# Editing a nanobody against a bacterial plasmid stabilization protein

The target, a bacterial plasmid stabilization protein: MKAVVFQEDAETEMLEAAAYYEAQQDDLGRRFLAAVQDAINRILLNPSLYPVVEFDVQRCLTKIFPFGVLFRNRPDKIEVIAVMHLHRDPNYWQERRG

The starting nanobody: QVQLVESGGGLVQPGGSLRLSCAASGFSFKILGMNWVRQPPGKGLEWVSAINQLGDKTYYADSVEGRFTIIRDNDKKMVYLQMTSLKTEDTAVYYCARVLILNLPPSADWIKPEGQGTQVTVSS

A model of the two together, with the target as the first chain:
Amino acid sequence: MKAVVFQEDAETEMLEAAAYYEAQQDDLGRRFLAAVQDAINRILLNPSLYPVVEFDVQRCLTKIFPFGVLFRNRPDKIEVIAVMHLHRDPNYWQERRG
Amino acid sequence: QVQLVESGGGLVQPGGSLRLSCAASGFSFKILGMNWVRQPPGKGLEWVSAINQLGDKTYYADSVEGRFTIIRDNDKKMVYLQMTSLKTEDTAVYYCARVLILNLPPSADWIKPEGQGTQVTVSS
Repeated sequence: MKAVVFQEDAETEMLEAAAYYEAQQDDLGRRFLAAVQDAINRILLNPSLYPVVEFDVQRCLTKIFPFGVLFRNRPDKIEVIAVMHLHRDPNYWQERRG
Repeated sequence: QVQLVESGGGLVQPGGSLRLSCAASGFSFKILGMNWVRQPPGKGLEWVSAINQLGDKTYYADSVEGRFTIIRDNDKKMVYLQMTSLKTEDTAVYYCARVLILNLPPSADWIKPEGQGTQVTVSS
């Protein structure tokens, strides 16, 4: 099973979103992180199922929460480049494609 | 500011026991899982153990399974590593670290220690 690696900005986004949800309701931040975990597990099962949004970057949507996990399927790892709220500008992560 | 402070290390003989502690502050502790990782002398980081947010799922490297137990206390914002049947191969600096993704084969290559660690030395 491939390793999963978060770019630093993706990690920060995810943790900030979790903190935001937890401030609104007890346990909601944990449920958000569980939804991201579920998306990552689905990516690991079959990364080819998820649409390409640009070049080699694919997107898997979380359930319930309005987020997309933007990832690159490397030979040895799944690289998460964003954990993106779906109503955000879809191009803000493009500088992370390096 | 995120802080993780490890403690409880020391010098023990093979077969001995130690309990490591990790005190967390500066983040929402209860919504994150936690890892223990270690760095043996002259080597890179090795993943040791992980625990989910609720503490009801635990994971261990093969080399420590059956000998080490990870425990967390969300009220006190603490994670512990109970070590028994210690071997000289367990000699390392031990760190706790936050877990972003659980239920994946962990690799220490992408886990960043955030504290100073605590030295465990197992020597006859």

The site has two parts. The target's helices present nonpolar residues such as Met14, Leu15, Leu33 and Ile40, alongside charged Glu11, Glu22 and Arg30. Its N-terminal strand, from Ala3 to Phe6, adds more nonpolar surface. Numbering runs sequentially along each chain, without an antibody scheme.

All structures and outcomes here come from computational prediction, not measurement. Each variant is built on and compared with the best design so far, called the reference.

## S28I

Is S28I good or bad for binding?

Prediction: Good. The binder's Ser28 has no steady partner, while isoleucine rests against target Ala19 and Glu22. The larger side chain probably covers helix surface that serine leaves open. This variant becomes the reference.

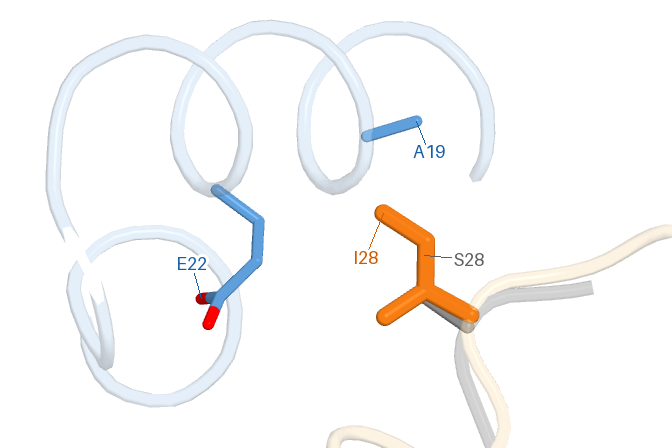
S28I beside target Ala19 and Glu22, with the old side chain gray, the new one orange and target residues blue. Here and below, any dashes link polar atoms that lie close in one sampled model; a bond that most other predictions lack is treated as absent in the text.

## K30Y

Does K30Y compromise binding?

Prediction: Yes. The binder's Lys30 forms salt bridges with target Glu22 and Asp26. Tyrosine touches and hydrogen-bonds to Glu22, but a neutral ring seems a poor substitute for a positive charge beside two acids. Lys30 stays.

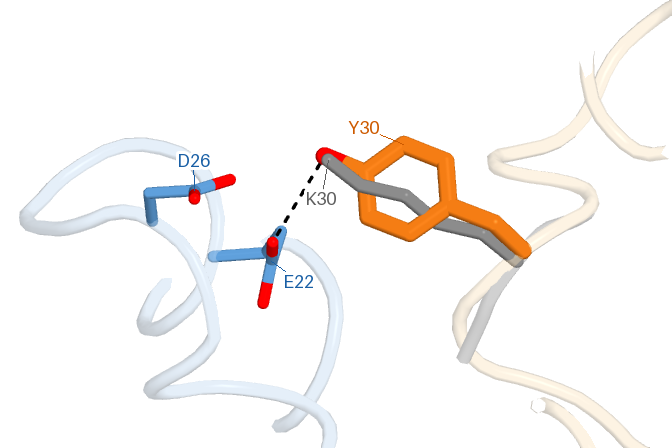
K30Y with target Glu22 and Asp26.

## I101T/W110L

Would swapping the reference for I101T/W110L improve the binder?

Prediction: No, it is a setback. Binder Ile101 nestles against target Phe6, Gln37 and Ile40, whereas the smaller, polar threonine meets only Val4. Binder Leu110 keeps tryptophan's contact with target Ala3 and adds Val5. Lost packing at 101 is a plausible cause, though the edits are not separated. Neither is kept.

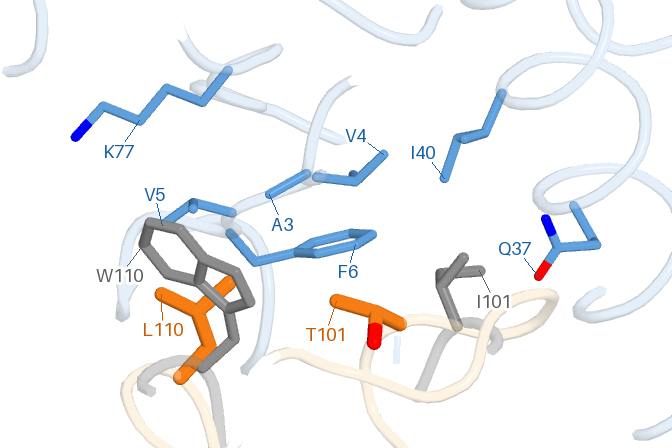
I101T/W110L with target Ala3 through Phe6, Gln37 and Ile40.

## L102F/W110Y

What is the verdict on L102F/W110Y?

Prediction: Beneficial. Binder Phe102 keeps leucine's backbone hydrogen bond to target Gln37, and position 110 moves from target Ala3 to Val5. Binder Ile101 picks up target Met14, while binder Arg98 loses a salt bridge to target Glu11. Neither edit can take sole credit, and both enter the reference.

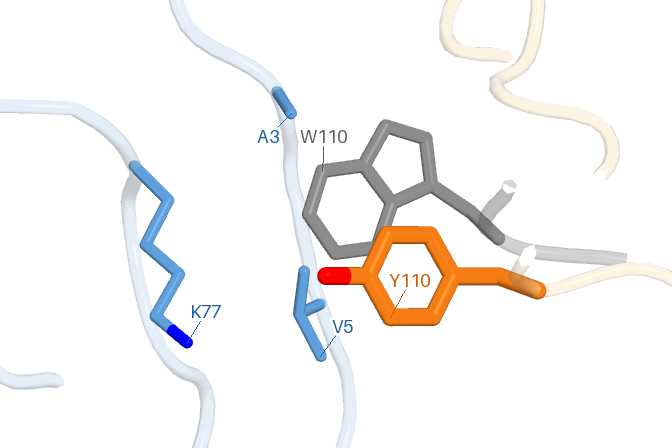
W110Y with target Ala3, Val5 and Lys77.

## R98N

How does R98N change affinity for the target?

Prediction: It probably lowers it sharply. Binder Arg98 only grazes target Leu15, yet with asparagine the nanobody cannot be placed reliably on the target. So faint a contact does not explain the result; arginine may support the binding loop or supply useful charge. Arg98 stays.

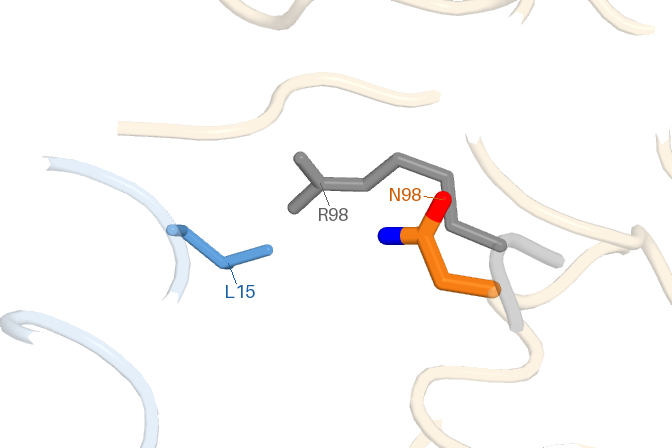
R98N near target Leu15.

## Q53E

Is Q53E good or bad for binding?

Prediction: Good. Binder Gln53 already lies against target Arg30. Glutamate, nearly the same shape, keeps that contact and adds a salt bridge, the likely source of the gain. Binder Asn103 also gains a hydrogen bond to the target's Lys2 backbone, while binder Ile101 leaves target Met14. Q53E is carried forward.

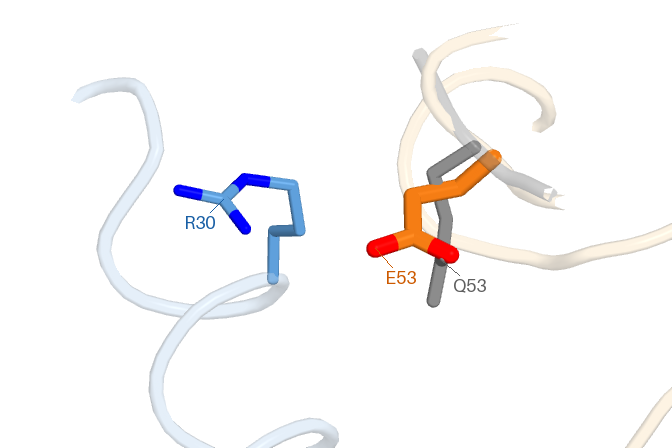
Q53E beside target Arg30.

## K30Y/L104M

Does K30Y/L104M compromise binding?

Prediction: Yes, binding suffers. Tyrosine again trades the salt bridges to target Glu22 and Asp26 for a hydrogen bond and packing with Glu22. Binder position 104 only brushes target Met1 with either side chain. Given its earlier result alone, K30Y is the likelier cause. The reference is unchanged.

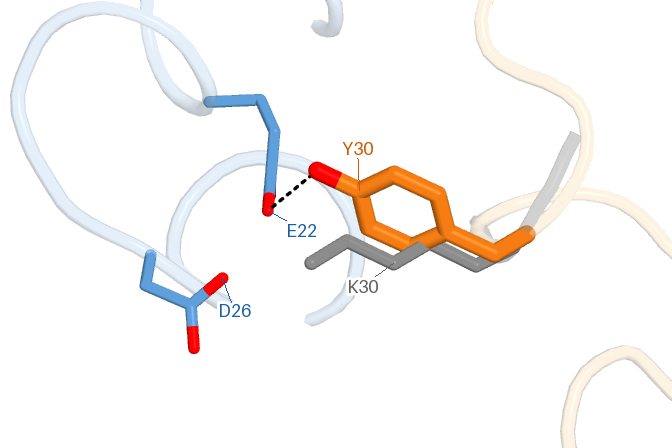
The K30Y edit of this pair, with target Glu22 and Asp26.

## E53F/F102N

Would E53F/F102N improve on the reference?

Prediction: No, it is a step back. Binder Phe53 still leans on target Arg30 but cannot form the salt bridge, and neighbouring binder Leu54 loses its contact with that arginine. Binder Asn102 retains the backbone bond to target Gln37. The lost charge pair may matter, but either edit could contribute, and both are dropped.

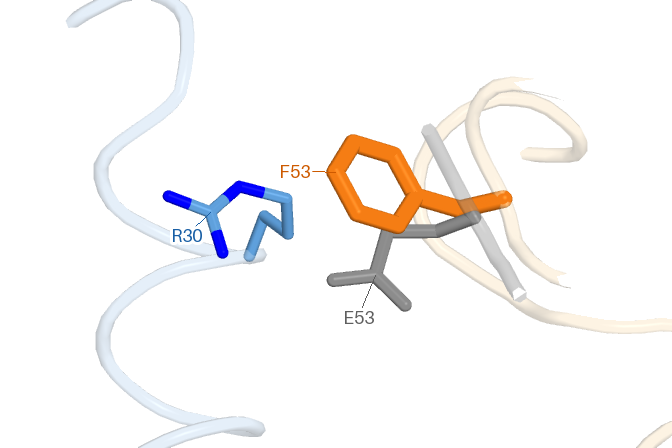
E53F beside target Arg30.

## I28T/Y110M

What is the verdict on I28T/Y110M?

Prediction: Beneficial. Binder Thr28 keeps contact with target Glu22 but gives up Ala19. At binder position 110, tyrosine's contacts with target Ala3 and Val5 become methionine's with Val5 and Phe6. A flexible nonpolar chain may suit this strand, although neither edit is tested alone. Both join the reference.

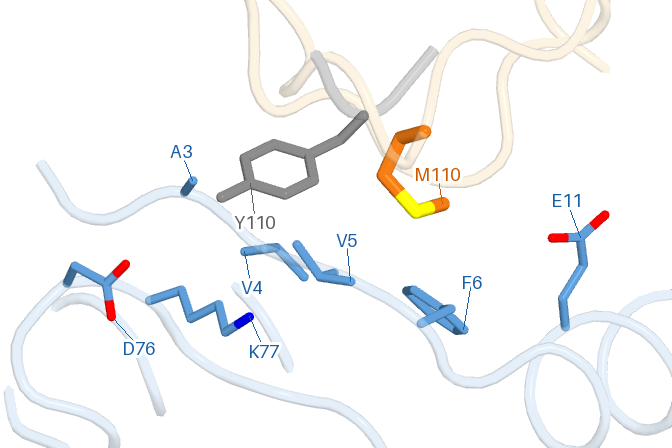
Y110M with target Ala3 through Phe6 and Glu11.

## I101L/F102N

How does I101L/F102N change affinity?

Prediction: It probably lowers it greatly. Binder Leu101 gains target Met14 and Leu33 but loses Phe6. Binder Asn102 lacks the backbone bond to target Gln37, and binder Asn103 lets go of target Lys2 and Ala3. Extra helix contact apparently cannot offset a loosened loop. Neither edit is kept.

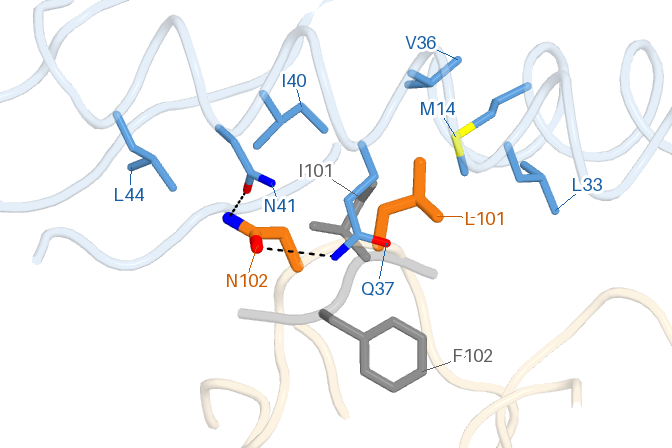
I101L/F102N among target Met14, Leu33, Val36, Gln37 and Ile40.

## I101L/F102S

Is I101L/F102S good or bad for binding?

Prediction: Very bad. Binder Ser102 preserves the backbone bond to target Gln37, but binder Leu101 loses target Val36 and Ile40 while gaining Met14. Binder Asn103 again loses its bond to target Lys2. Both Leu101 variants also put a polar residue at 102, so isoleucine's shape, phenylalanine's bulk or both may matter. The reference stands.

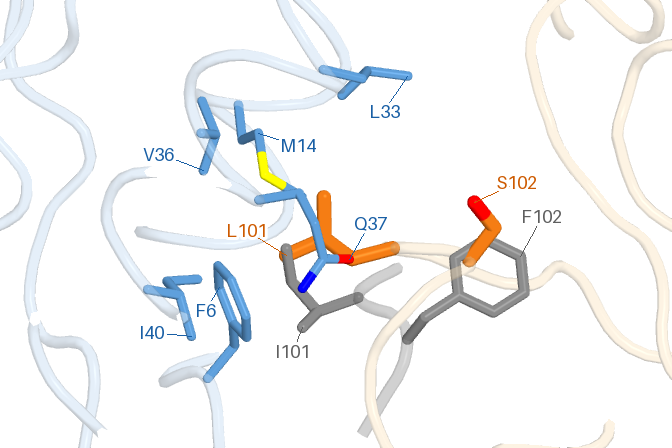
I101L/F102S among target Phe6, Met14, Val36, Gln37 and Ile40.

## N103L/M110F

Does N103L/M110F compromise binding?

Prediction: Yes, severely. Binder Asn103 hydrogen-bonds to the target backbone at Lys2 and Val4. Leucine's side chain cannot do that and merely touches Val4. Binder Phe110 exchanges target Phe6 for Ala3, and binder Lys112 loses its salt bridge to target Glu11. The missing polar bonds probably contribute, but the edits are not isolated. Both are dropped.

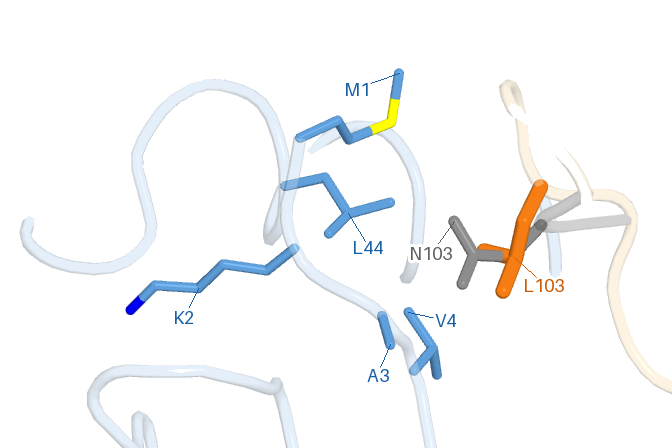
N103L with target Met1 through Val4 and Leu44.

## I31L

Would swapping the reference for I31L give a better binder?

Prediction: No, it is a large setback. Leucine touches the same target residues as binder Ile31: Ala18, Glu22, Gly29, Arg30 and Leu33. However, the nanobody shifts. Binder Glu53 loses its salt bridge to target Arg30, and target Phe6 meets binder Leu100 and Phe102 instead of Ile101. Moving one methyl branch seems enough to reseat the interface. Ile31 stays.

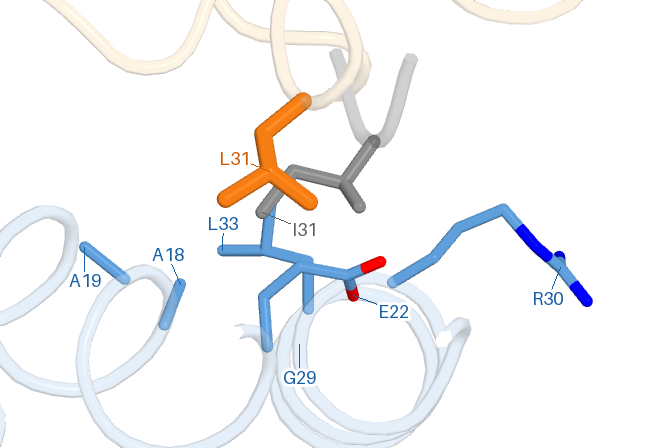
I31L among target Ala18, Glu22, Gly29, Arg30 and Leu33.

## M110I

What is the verdict on M110I?

Prediction: Detrimental. Binder Met110 lies against target Val5 and Phe6, while isoleucine only skims Val4 and Val5. Binder Asn103 also loses its strand packing and its bond to target Val4. The shorter, branched side chain probably lacks the necessary reach, and Met110 remains.

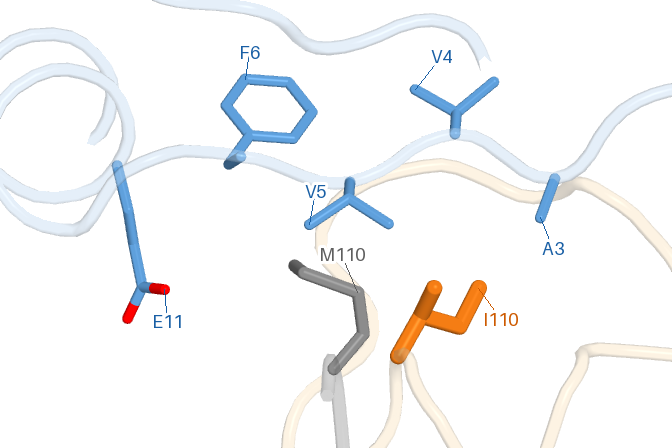
M110I with target Ala3 through Phe6 and Glu11.

## I101H

How does I101H change affinity?

Prediction: It probably lowers it a great deal. Histidine gives up binder Ile101's contacts with target Phe6, Val36, Gln37 and Ile40 and meets only Val4, as threonine does. A flat, polar ring appears ill suited to this largely hydrophobic patch. Ile101 stays.

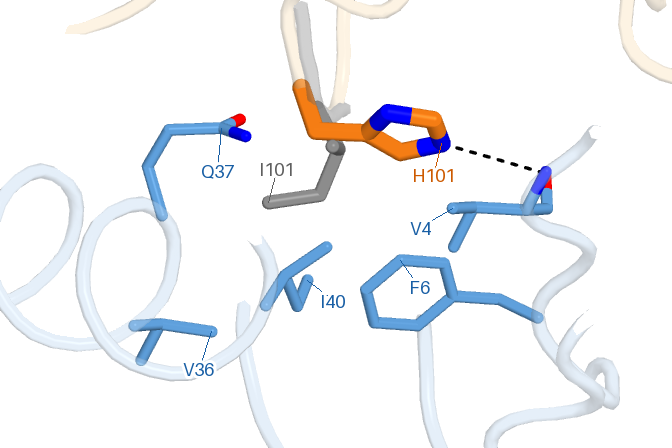
I101H with target Val4, Phe6, Val36, Gln37 and Ile40.

## I31A/M110Y

Is I31A/M110Y good or bad for binding?

Prediction: Very bad. No dependable bound arrangement emerges. Alanine removes most of the binder side chain that sits among target Ala18, Glu22 and Leu33. Since Tyr110 is tolerated in earlier references, I31A is the stronger suspect, though it is not tested alone. Neither edit is kept.

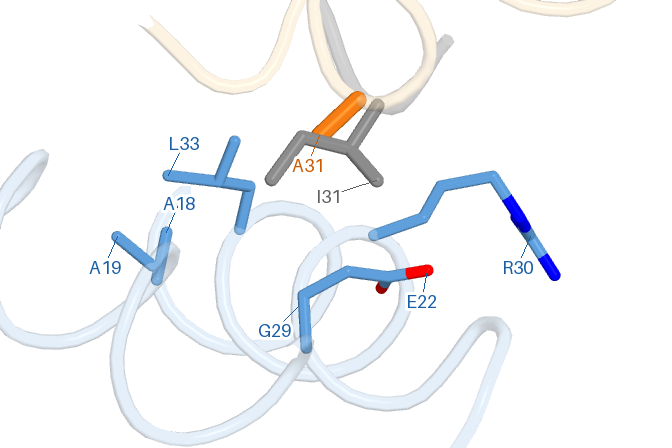
I31A with target Ala18, Glu22, Gly29, Arg30 and Leu33.

## L32M

Does L32M compromise binding?

Prediction: Yes, substantially. Both leucine and methionine at binder position 32 rest on target Leu15, so the contacts do not explain the drop. Leucine's branched, less flexible shape may fit better. Leu32 stays.

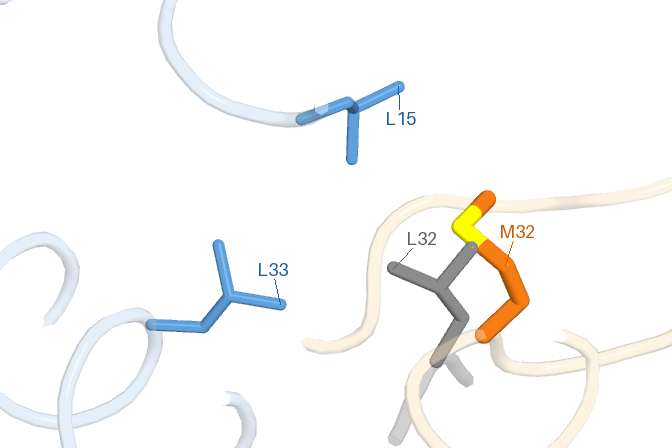
L32M with target Leu15 and Leu33.

## The best design

The top-ranked sequence: QVQLVESGGGLVQPGGSLRLSCAASGFTFKILGMNWVRQPPGKGLEWVSAINELGDKTYYADSVEGRFTIIRDNDKKMVYLQMTSLKTEDTAVYYCARVLIFNLPPSADMIKPEGQGTQVTVSS

Relative to the start, it carries S28T/Q53E/L102F/W110M. It is predicted to be far better, with a confidently modelled interface.

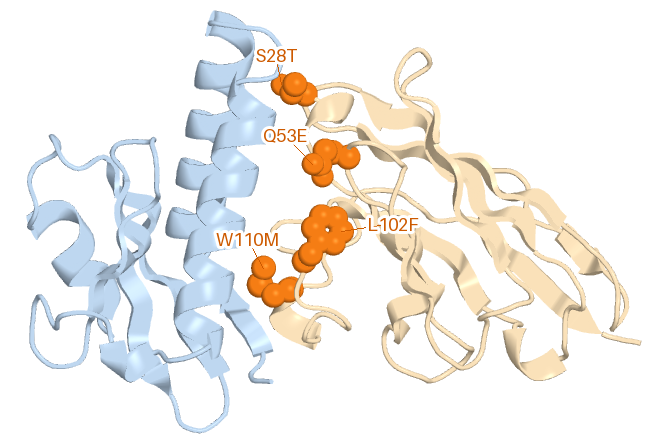
The final complex, with the target pale blue, the binder pale orange and side chains that differ from the start as orange spheres.

## What this target wants from a binder

The predictions favor closely fitted aliphatic side chains at the core: binder Ile31 against target Ala18 and Leu33, binder Leu32 and Leu100 against target Leu15, and binder Ile101 against target Phe6, Val36 and Ile40.

Around that core, they favor complementary charges. Binder Lys30 pairs with target Glu22 and Asp26, binder Glu53 with target Arg30, and binder Lys112 with target Glu11. Along the target's strand, the preferred binder has Asn103 to hydrogen-bond with the backbone and a long, flexible Met110 to reach target Val5 and Phe6. It also keeps Thr28, Arg98 and Phe102, whose side-chain roles are less clear.

The predictions argue against removing the charges at binder positions 30, 53 and 98, placing polar residues at 101, or using isoleucine at 110. They also discourage even conservative swaps at 31 and 32, where a side chain can keep all its partners and the design can still fare far worse.